# Fitting a minibinder to a STAS/SEC14 domain

An exposed hydrophobic patch edged with charges poses a chemical problem: a binder has to cover the greasy side chains without burying polar groups that then lack partners. This site on a gammaproteobacterial STAS/SEC14 domain-containing protein posed that problem to an 80-residue minibinder. All structures and binding effects here were computed, not measured.

Target: MQKRQTKAYQIQQIDQVLWVQVFGVSTLLGTEEYVRDFRTLVAPATAKPWAVVLDIRQWQPSPAQALELLKQNSVWAIANNLHHVELLLPTDELLTWQYLKATEVQKPAYLTRHIAEDEASARQFLQAAGYLKGAD

Starting binder: NEEELAKRLKRLVRIFESLEEEVEENGFLDEEKLRRWRLIAQAFVDMFYESDDEEDKEEIIKMLEILIEKLKRAIEKAQQ

In silico complex, binder last:
């Protein structure tokens, strides 16, 4: 209910933060399952502003149809009160470019994004911004 | 200029396929790494034909050229 882990991803909802780590959602079916789990786990938080930590440092390349689903999921998340993204990027510039370009969406003025150096710095920001209770 | 970009893309795809074939015949690259780069190349091609923006298409071509160079370097390293 608060956590889902597969060979391809791990998703955990804590306070107003959805923690996402993706290892390899490289098929359309696997991406559909990922999106379903993503939305199920964050649902309790969507009544108020929430943040996502998107850790794609180990992300595997995805086909275009799967990338389109990821783009549509970004649109859904924004429509459902996503206000902040902490993004952990792979070192491979081609994978980074593919992900960012394929999932590029128009962002409302209230949505902020930070490319985090590591998980600890992302957590520190989220605590200070009030998405995690430990910050209070 | 889209026609020229499409011709350039097709040439790059043929180059990639030739290198891919060489890798498979000789075992120059790890199977999982080759599979990942094949997926990247396919996604770049799909993104090219789905785009209506010439500048995006030029950027995609540059990314495919970088991927081809990475594959060439990997083959060269395997032959050392």
């Amino acid at each position: 209910m608060q956590k889902r882990q597969t060979k391809a991803y791990q998703i955990q909802q804590i306070d107003q933060v959805l923690w996402v780590q993706v290892f390899g959602v490289s098929t359309l079916l696997g991406t559909e399952e990922y999106v379903r789990d993503f939305r199920t786990l964050v649902a309790p938080a969507t009544a108020k502003p929430w943040a996502v930590v998107l850790d794609i440092r180990q992300w595997q390349p995805s086909p275009a149809q799967a990338l389109e689903l990821l783009k549509q999921n970004s649109v859904w998340a924004i429509a459902n009160n996503l206000h902040h993204v902490e993004l952990l990027l792979p070192t491979d510039e081609l994978l980074t470019w593919q992900y960012l370009k394929a999932t590029e969406v128009q962002k409302p003025a209230y949505l902020t994004r930070h490319i985090a150096e590591d998980e600890a710095s992302a957590r520190q920001f989220l605590q200070a911004a009030g998405y995690l209770k430990g910050a209070d | 200029n889209e026609e020229e970009l499409a011709k350039r893309l097709k040439r790059l795809v043929r180059i990639f396929e030739s290198l891919e074939e060489e890798v498979e015949e000789n075992g120059f690259l790890d199977e999982e790494k080759l599979r990942r780069w094949r997926l990247i190349a396919q996604a770049f091609v799909d993104m090219f034909y789905e785009s209506d923006d010439e500048e995006d298409k030029e950027e995609i071509i540059k990314m495919l050229e970088i991927l081809i160079e990475k594959l060439k370097r990997a083959i060269e390293k395997a032959q050392q």

The binder's second helix lay across the target's Pro61 loop and reached the helix bearing Leu94 and Trp97. Its third helix ran along those two residues, forming salt bridges to the target's Glu93 and Lys101. Each candidate was made from, and compared with, the best design so far, called the reference.

## 1. F44L and E59L

The F44L/E59L variant, set against the starting design, was predicted to be a far weaker binder. Binder Phe44 had rested on target Leu94 and Trp97, while binder Glu59 had hydrogen-bonded to Trp97 and paired with Lys101. Leucine offers neither an aromatic face nor a polar tip, so either loss could have mattered. No reliable pose emerged.

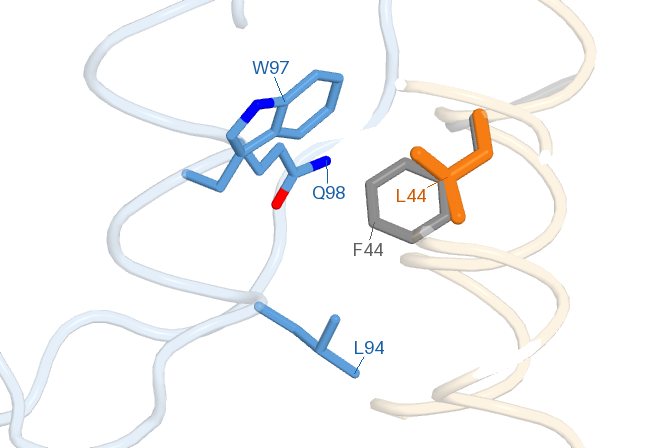
F44L overlaid on the earlier pose near target Leu94, Trp97 and Gln98, with the old side chain gray, the new one orange and target residues blue. Here and below, any dashes link polar atoms that lie close in one sampled model; the description keeps to bonds found in a majority of the models.

## 2. R35S and L67W

For the R35S/L67W variant, the interface was computed to bind far worse. On the second helix, binder Arg35 had only grazed target Gln60; on the third, binder Leu67 had lain against target Leu94. A bulky tryptophan may have crowded that contact, although the complex was too uncertain to show it.

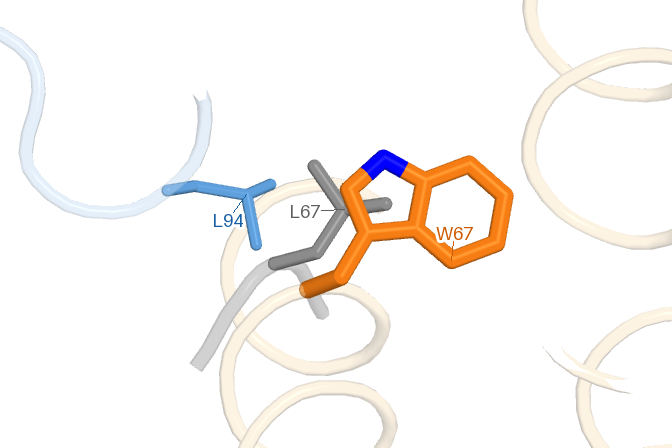
L67W beside target Leu94.

## 3. A43I and L64Y

Predicted affinity following A43I and L64Y increased. Binder Ala43 had scarcely reached target Ser62 and Gln98, whereas the larger isoleucine packed against Pro61 and Gln98. The backbone of binder Ile40 gained a hydrogen bond to Gln98, though binder Glu59 lost its salt bridge. Binder position 64 made no lasting contact as either residue. Filling spare room at 43 was the likelier explanation, but was not tested alone. This candidate became the reference.

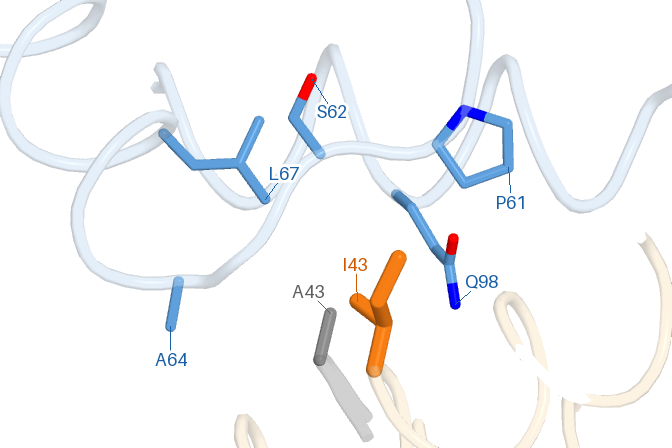
A43I among target Pro61, Ser62, Ala64, Leu67 and Gln98.

## 4. E59L and K70F

The E59L/K70F variant was modelled as a far weaker binder than the reference. Binder Glu59 had hydrogen-bonded to and leaned on target Trp97, and binder Lys70 had touched target Leu94. Both third-helix replacements were purely hydrophobic, and leucine could not accept a hydrogen bond from the tryptophan's ring NH. Without a dependable pose, the two effects could not be separated.

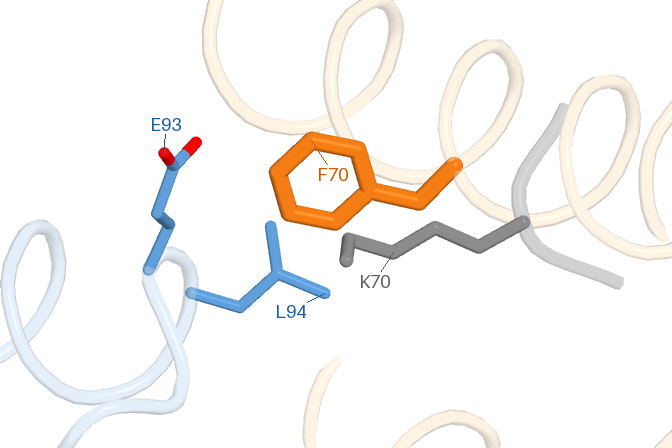
K70F near target Glu93 and Leu94.

## 5. Q42E and E50K

For the Q42E/E50K variant, the interface was predicted to bind better. Neither new residue on the second helix touched the target consistently, although binder Glu50 had brushed target Ala64. Nearby, binder Leu39 gained contact with target Ser62, and binder Ile43 exchanged target Pro61 for target Leu67. The helix may have settled differently, but the contacts did not clearly explain the gain. Both mutations were carried forward.

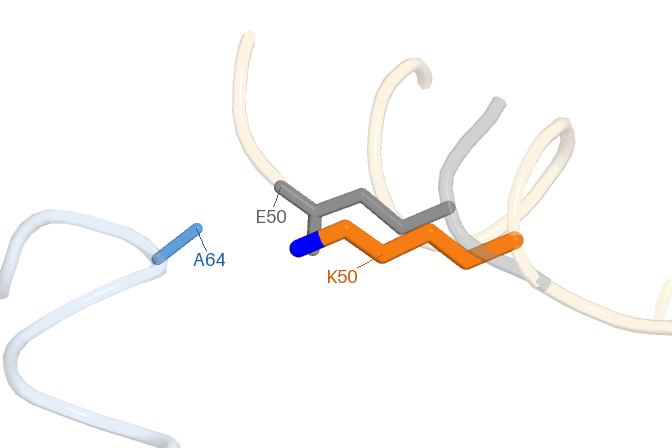
E50K near target Ala64.

## 6. R36Q and F44L

Computed affinity following R36Q and F44L fell sharply relative to the reference. Binder Gln36 preserved the arginine's hydrogen bond to target Gln60 and its packing on Pro61. Binder Leu44, however, reached only Trp97, where phenylalanine had spanned target Leu94, Trp97 and Gln98. Binder Met47 also lost target Ala102, and binder Lys70 switched its salt bridge from target Glu93 to Asp92. The pattern pointed toward the missing ring, without clearing R36Q.

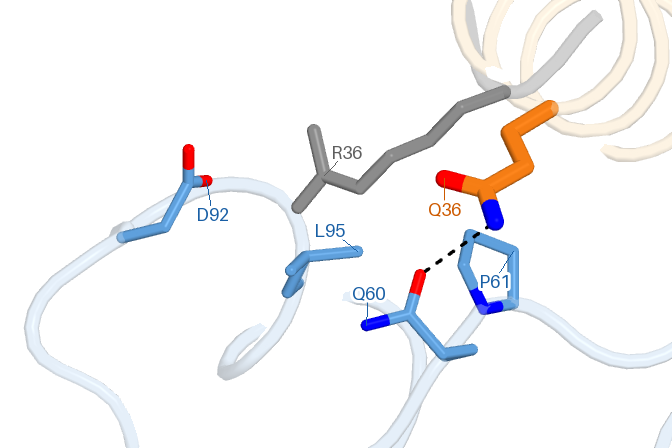
R36Q with target Gln60, Pro61, Asp92 and Leu95.

## 7. M47V and E59V

Set against the reference, the M47V/E59V variant was expected to be a far weaker binder. The shorter binder Val47 kept target Trp97 and Lys101 but no longer reached Ala102. Binder Val59 still touched Trp97 but could not hydrogen-bond to it. Despite some new packing elsewhere, binder Ile40 lost its backbone bond to target Gln98, and binder Phe44 lost target Leu94. Two short, branched side chains apparently could not hold the earlier arrangement.

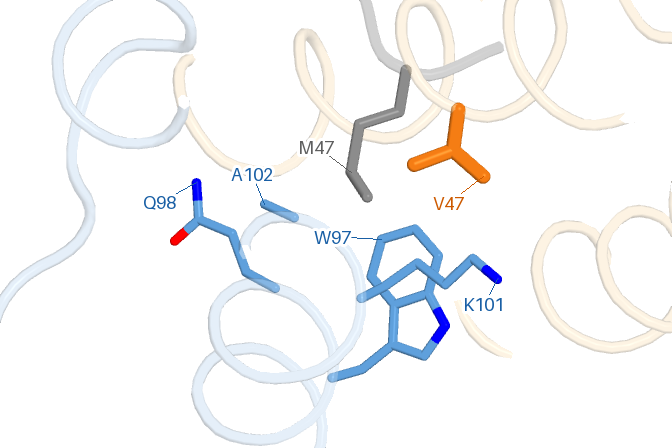
M47V beside target Trp97, Gln98, Lys101 and Ala102.

## 8. L39Q and E59L

With L39Q and E59L, the modelled interface bound far worse. Binder Leu39 had covered target Pro61, Ser62 and Pro63, a stretch whose proline rings suit a nonpolar neighbor. Glutamine put an amide there, while E59L removed the binder's hydrogen-bond acceptor for target Trp97. No trustworthy pose was found, and since E59L had accompanied earlier losses, this said little about position 39 itself.

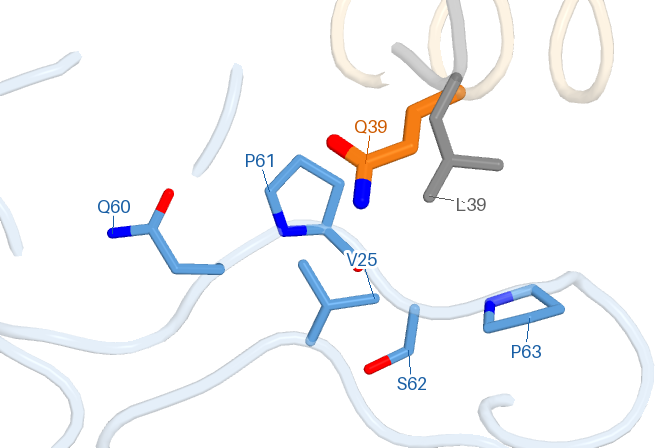
L39Q overlaid on the earlier pose near target Val25, Gln60, Pro61, Ser62 and Pro63.

## 9. E59Y and I66M

Predicted affinity following E59Y and I66M decreased steeply. Binder Glu59 had engaged target Trp97, and binder Ile66 had sat against target Leu94. Tyrosine can hydrogen-bond, but its rigid ring places that group differently from a carboxylate, and methionine is more flexible than isoleucine. Either could have spoiled the fit; the binder's placement was too doubtful to tell.

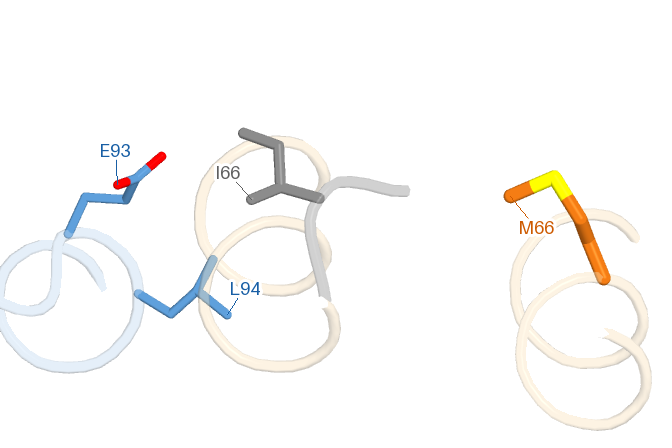
I66M overlaid on the earlier pose near target Glu93 and Leu94.

## 10. F44A and I66L

The F44A/I66L variant was computed to be a far weaker binder than the reference. Binder Ala44 gave up target Leu94 and Trp97 and only skimmed Gln98. Binder Leu66 kept target Leu94 and added Glu93, while binder Lys70 lost its salt bridge to Glu93. Because position 66 stayed engaged, the space vacated by the phenyl ring seemed the likelier cause.

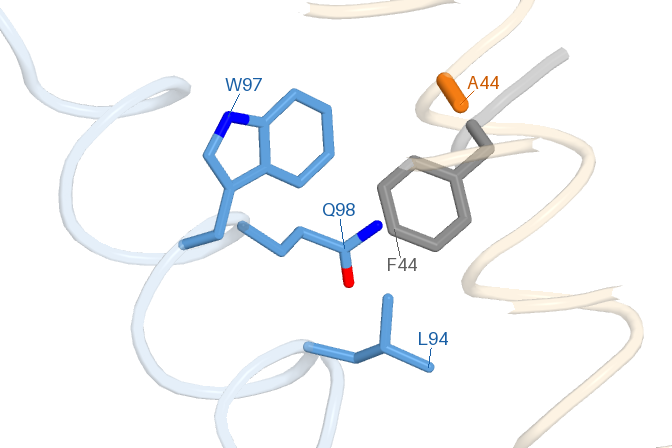
F44A facing target Leu94, Trp97 and Gln98.

## 11. F44V and I60Y

For the F44V/I60Y variant, the interface was expected to bind far worse. Binder Phe44 and Ile60 had met target Trp97 from different helices. Shrinking one and enlarging the other evidently did not rebuild that surface, perhaps because the added volume lay in the wrong place. The complex could not be modelled with confidence.

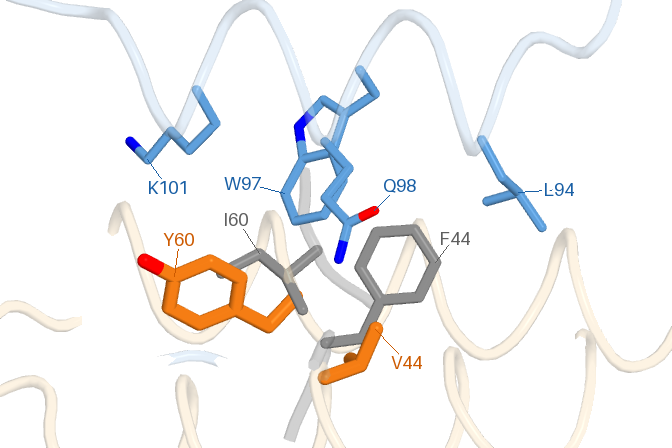
F44V and I60Y around target Leu94, Trp97, Gln98 and Lys101.

## 12. F44M and K70L

Modelled affinity following F44M and K70L dropped far below that of the reference. Methionine is large and hydrophobic but lacks the flat face that binder Phe44 had presented to target Leu94, Trp97 and Gln98. Binder Lys70 had both touched target Leu94 and paired with Glu93, and leucine cannot form such an ion pair. With no convincing pose, both explanations remained open.

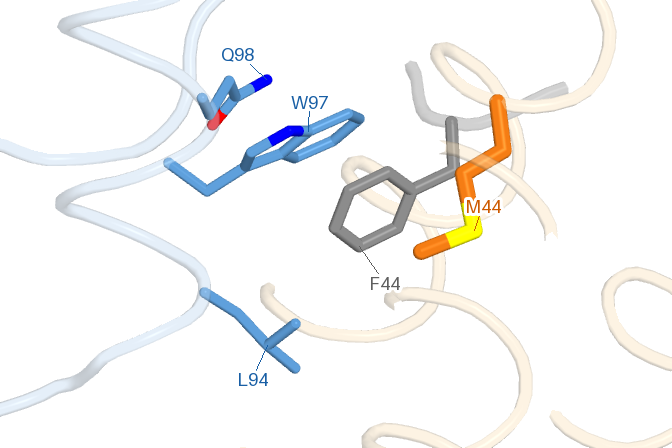
F44M near target Leu94, Trp97 and Gln98.

## 13. D56E and M63K

The D56E/M63K variant, set against the reference, was predicted to be a stronger binder. On the third helix, binder Glu56 kept the aspartate's salt bridge to target Lys101, though not its packing. Binder Lys63 lay on target Leu94 and Trp97 as methionine had, while binder Ile40 lost target Leu95. Lysine's hydrocarbon stem can cover a greasy surface while its charged tip stays in water, which may explain the fit, though the contacts did not account for the improvement. This candidate became the reference.

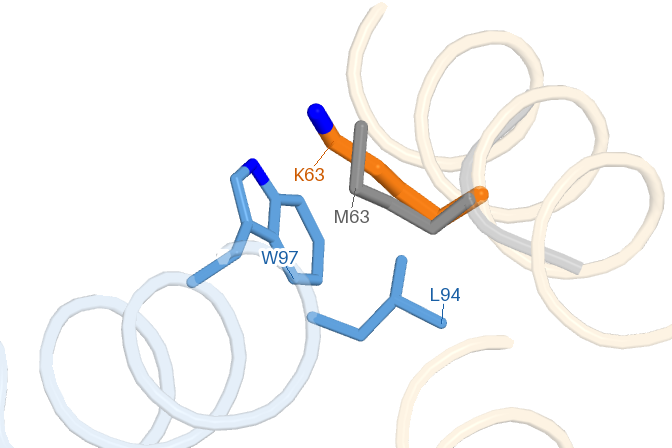
M63K against target Leu94 and Trp97.

## 14. M47L and E56D

With M47L and E56D, the computed interface bound about as well as before. Binder Leu47 kept target Lys101 and Ala102 but lost Trp97 and Gln98, and binder Asp56 retained the salt bridge to Lys101. Binder Arg36 lost a bridge to target Asp92 as binder Lys70 gained one. Either acid therefore seemed adequate at 56, and some packing at 47 seemed dispensable. The reference was kept.

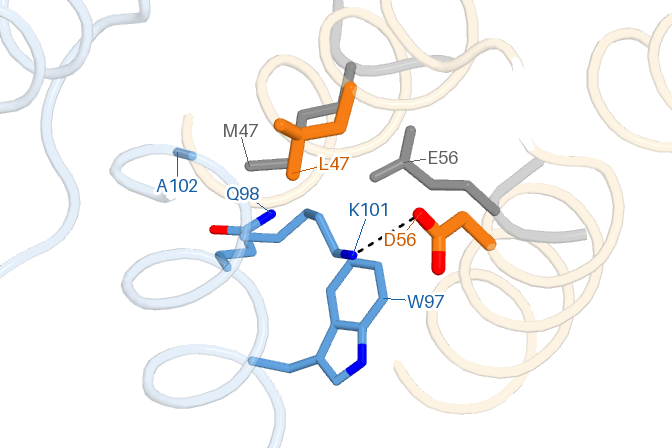
M47L and E56D with target Trp97, Gln98, Lys101 and Ala102.

## 15. I40Q and F44I

Predicted affinity following I40Q and F44I decreased greatly. Binder Gln40 kept the isoleucine's contact with target Pro61 and its backbone bond to Gln98, adding packing and a side-chain hydrogen bond to Gln98. Binder Ile44 made only glancing contact with target Leu94, Trp97 and Gln98, and binder Leu39 and Ile43 each lost a contact with the target loop. The extra hydrogen bond apparently could not offset the looser packing.

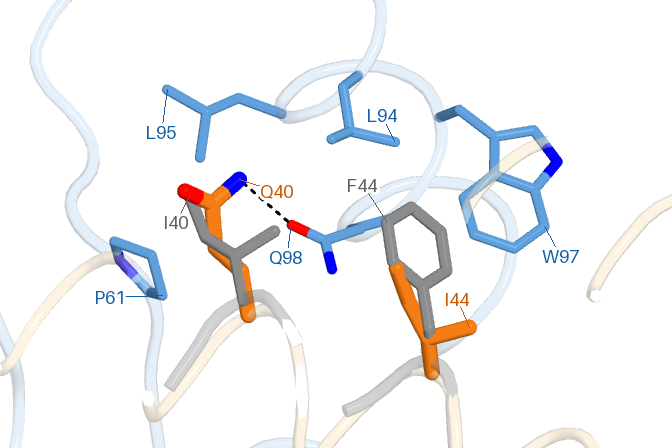
I40Q and F44I among target Pro61, Leu94, Leu95, Trp97 and Gln98.

## 16. E32Q and M47L

The E32Q/M47L variant was modelled as roughly equivalent to the reference in binding. Binder position 32 had no persistent target contact, with or without its charge. Binder Leu47 again released target Trp97 and Gln98 while holding Lys101 and Ala102. Seeing this with a different partner mutation strengthened the inference that leucine was tolerated there. Neither change was kept.

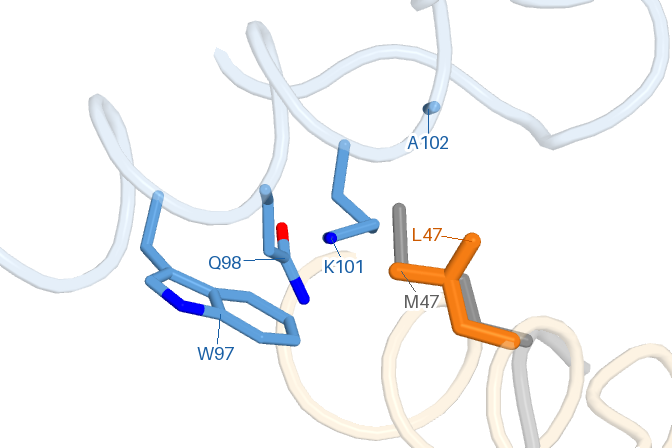
M47L near target Trp97, Gln98, Lys101 and Ala102.

## 17. F44I and K77E

For the F44I/K77E variant, the interface was predicted to bind far worse. Binder Ile44 again only grazed target Leu94, Trp97 and Gln98, while binder Glu59 lost its packing on Trp97 and binder Ile66 lost Leu94. Binder position 77 made no sustained contact as either residue. Although the charge reversal could have acted indirectly, the result suggested that the phenyl ring also helped seat the third helix.

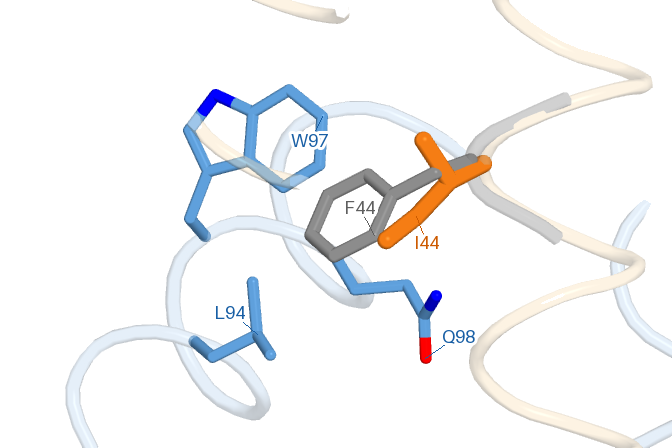
F44I opposite target Leu94, Trp97 and Gln98.

## What the predictions favor at this site

The best design was candidate 13, carrying Q42E, A43I, E50K, D56E, M63K and L64Y. Its interface was modelled confidently, and it was predicted to bind far better than the starting design.

Final binder: NEEELAKRLKRLVRIFESLEEEVEENGFLDEEKLRRWRLIAEIFVDMFYKSDDEEEKEEIIKKYEILIEKLKRAIEKAQQ

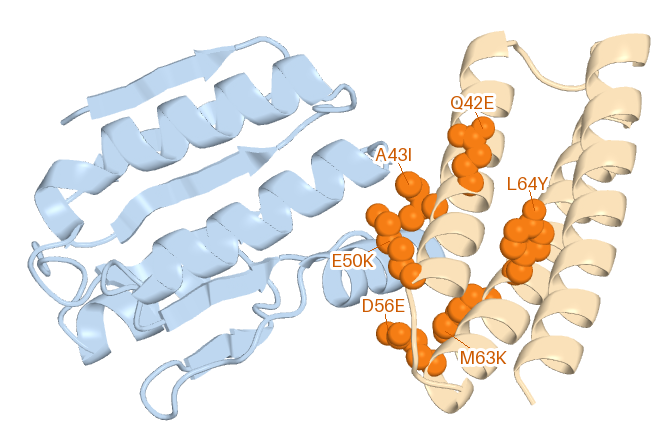
The whole final complex, with the target pale blue, the binder pale orange and side chains that differ from the start as orange spheres.

The predictions favored close hydrophobic coverage of target Leu94 and Trp97, centered on phenylalanine at binder position 44. Every candidate with leucine, isoleucine, valine, methionine or alanine there fared far worse, although each carried a second mutation. Binder Ile60, Lys63, Ile66 and Leu67 completed the cover, and candidates with bulky aromatics at 60 or 67 did poorly. Position 47 accepted methionine or leucine, while valine appeared only in a large loss.

Along the target's Pro61 loop, the favored design used nonpolar binder Leu39 and Ile40, with Ile43 rather than alanine reaching between that region and target Gln98.

Around the rim, the predictions favored polar partners: binder Glu59 for target Trp97, either acid at 56 for target Lys101, Lys70 for target Glu93, and Arg36 for target Gln60 and Asp92. They argued for keeping the ring at 44 and avoiding hydrophobic replacements at 59 and 70, each of which accompanied a large predicted loss of binding.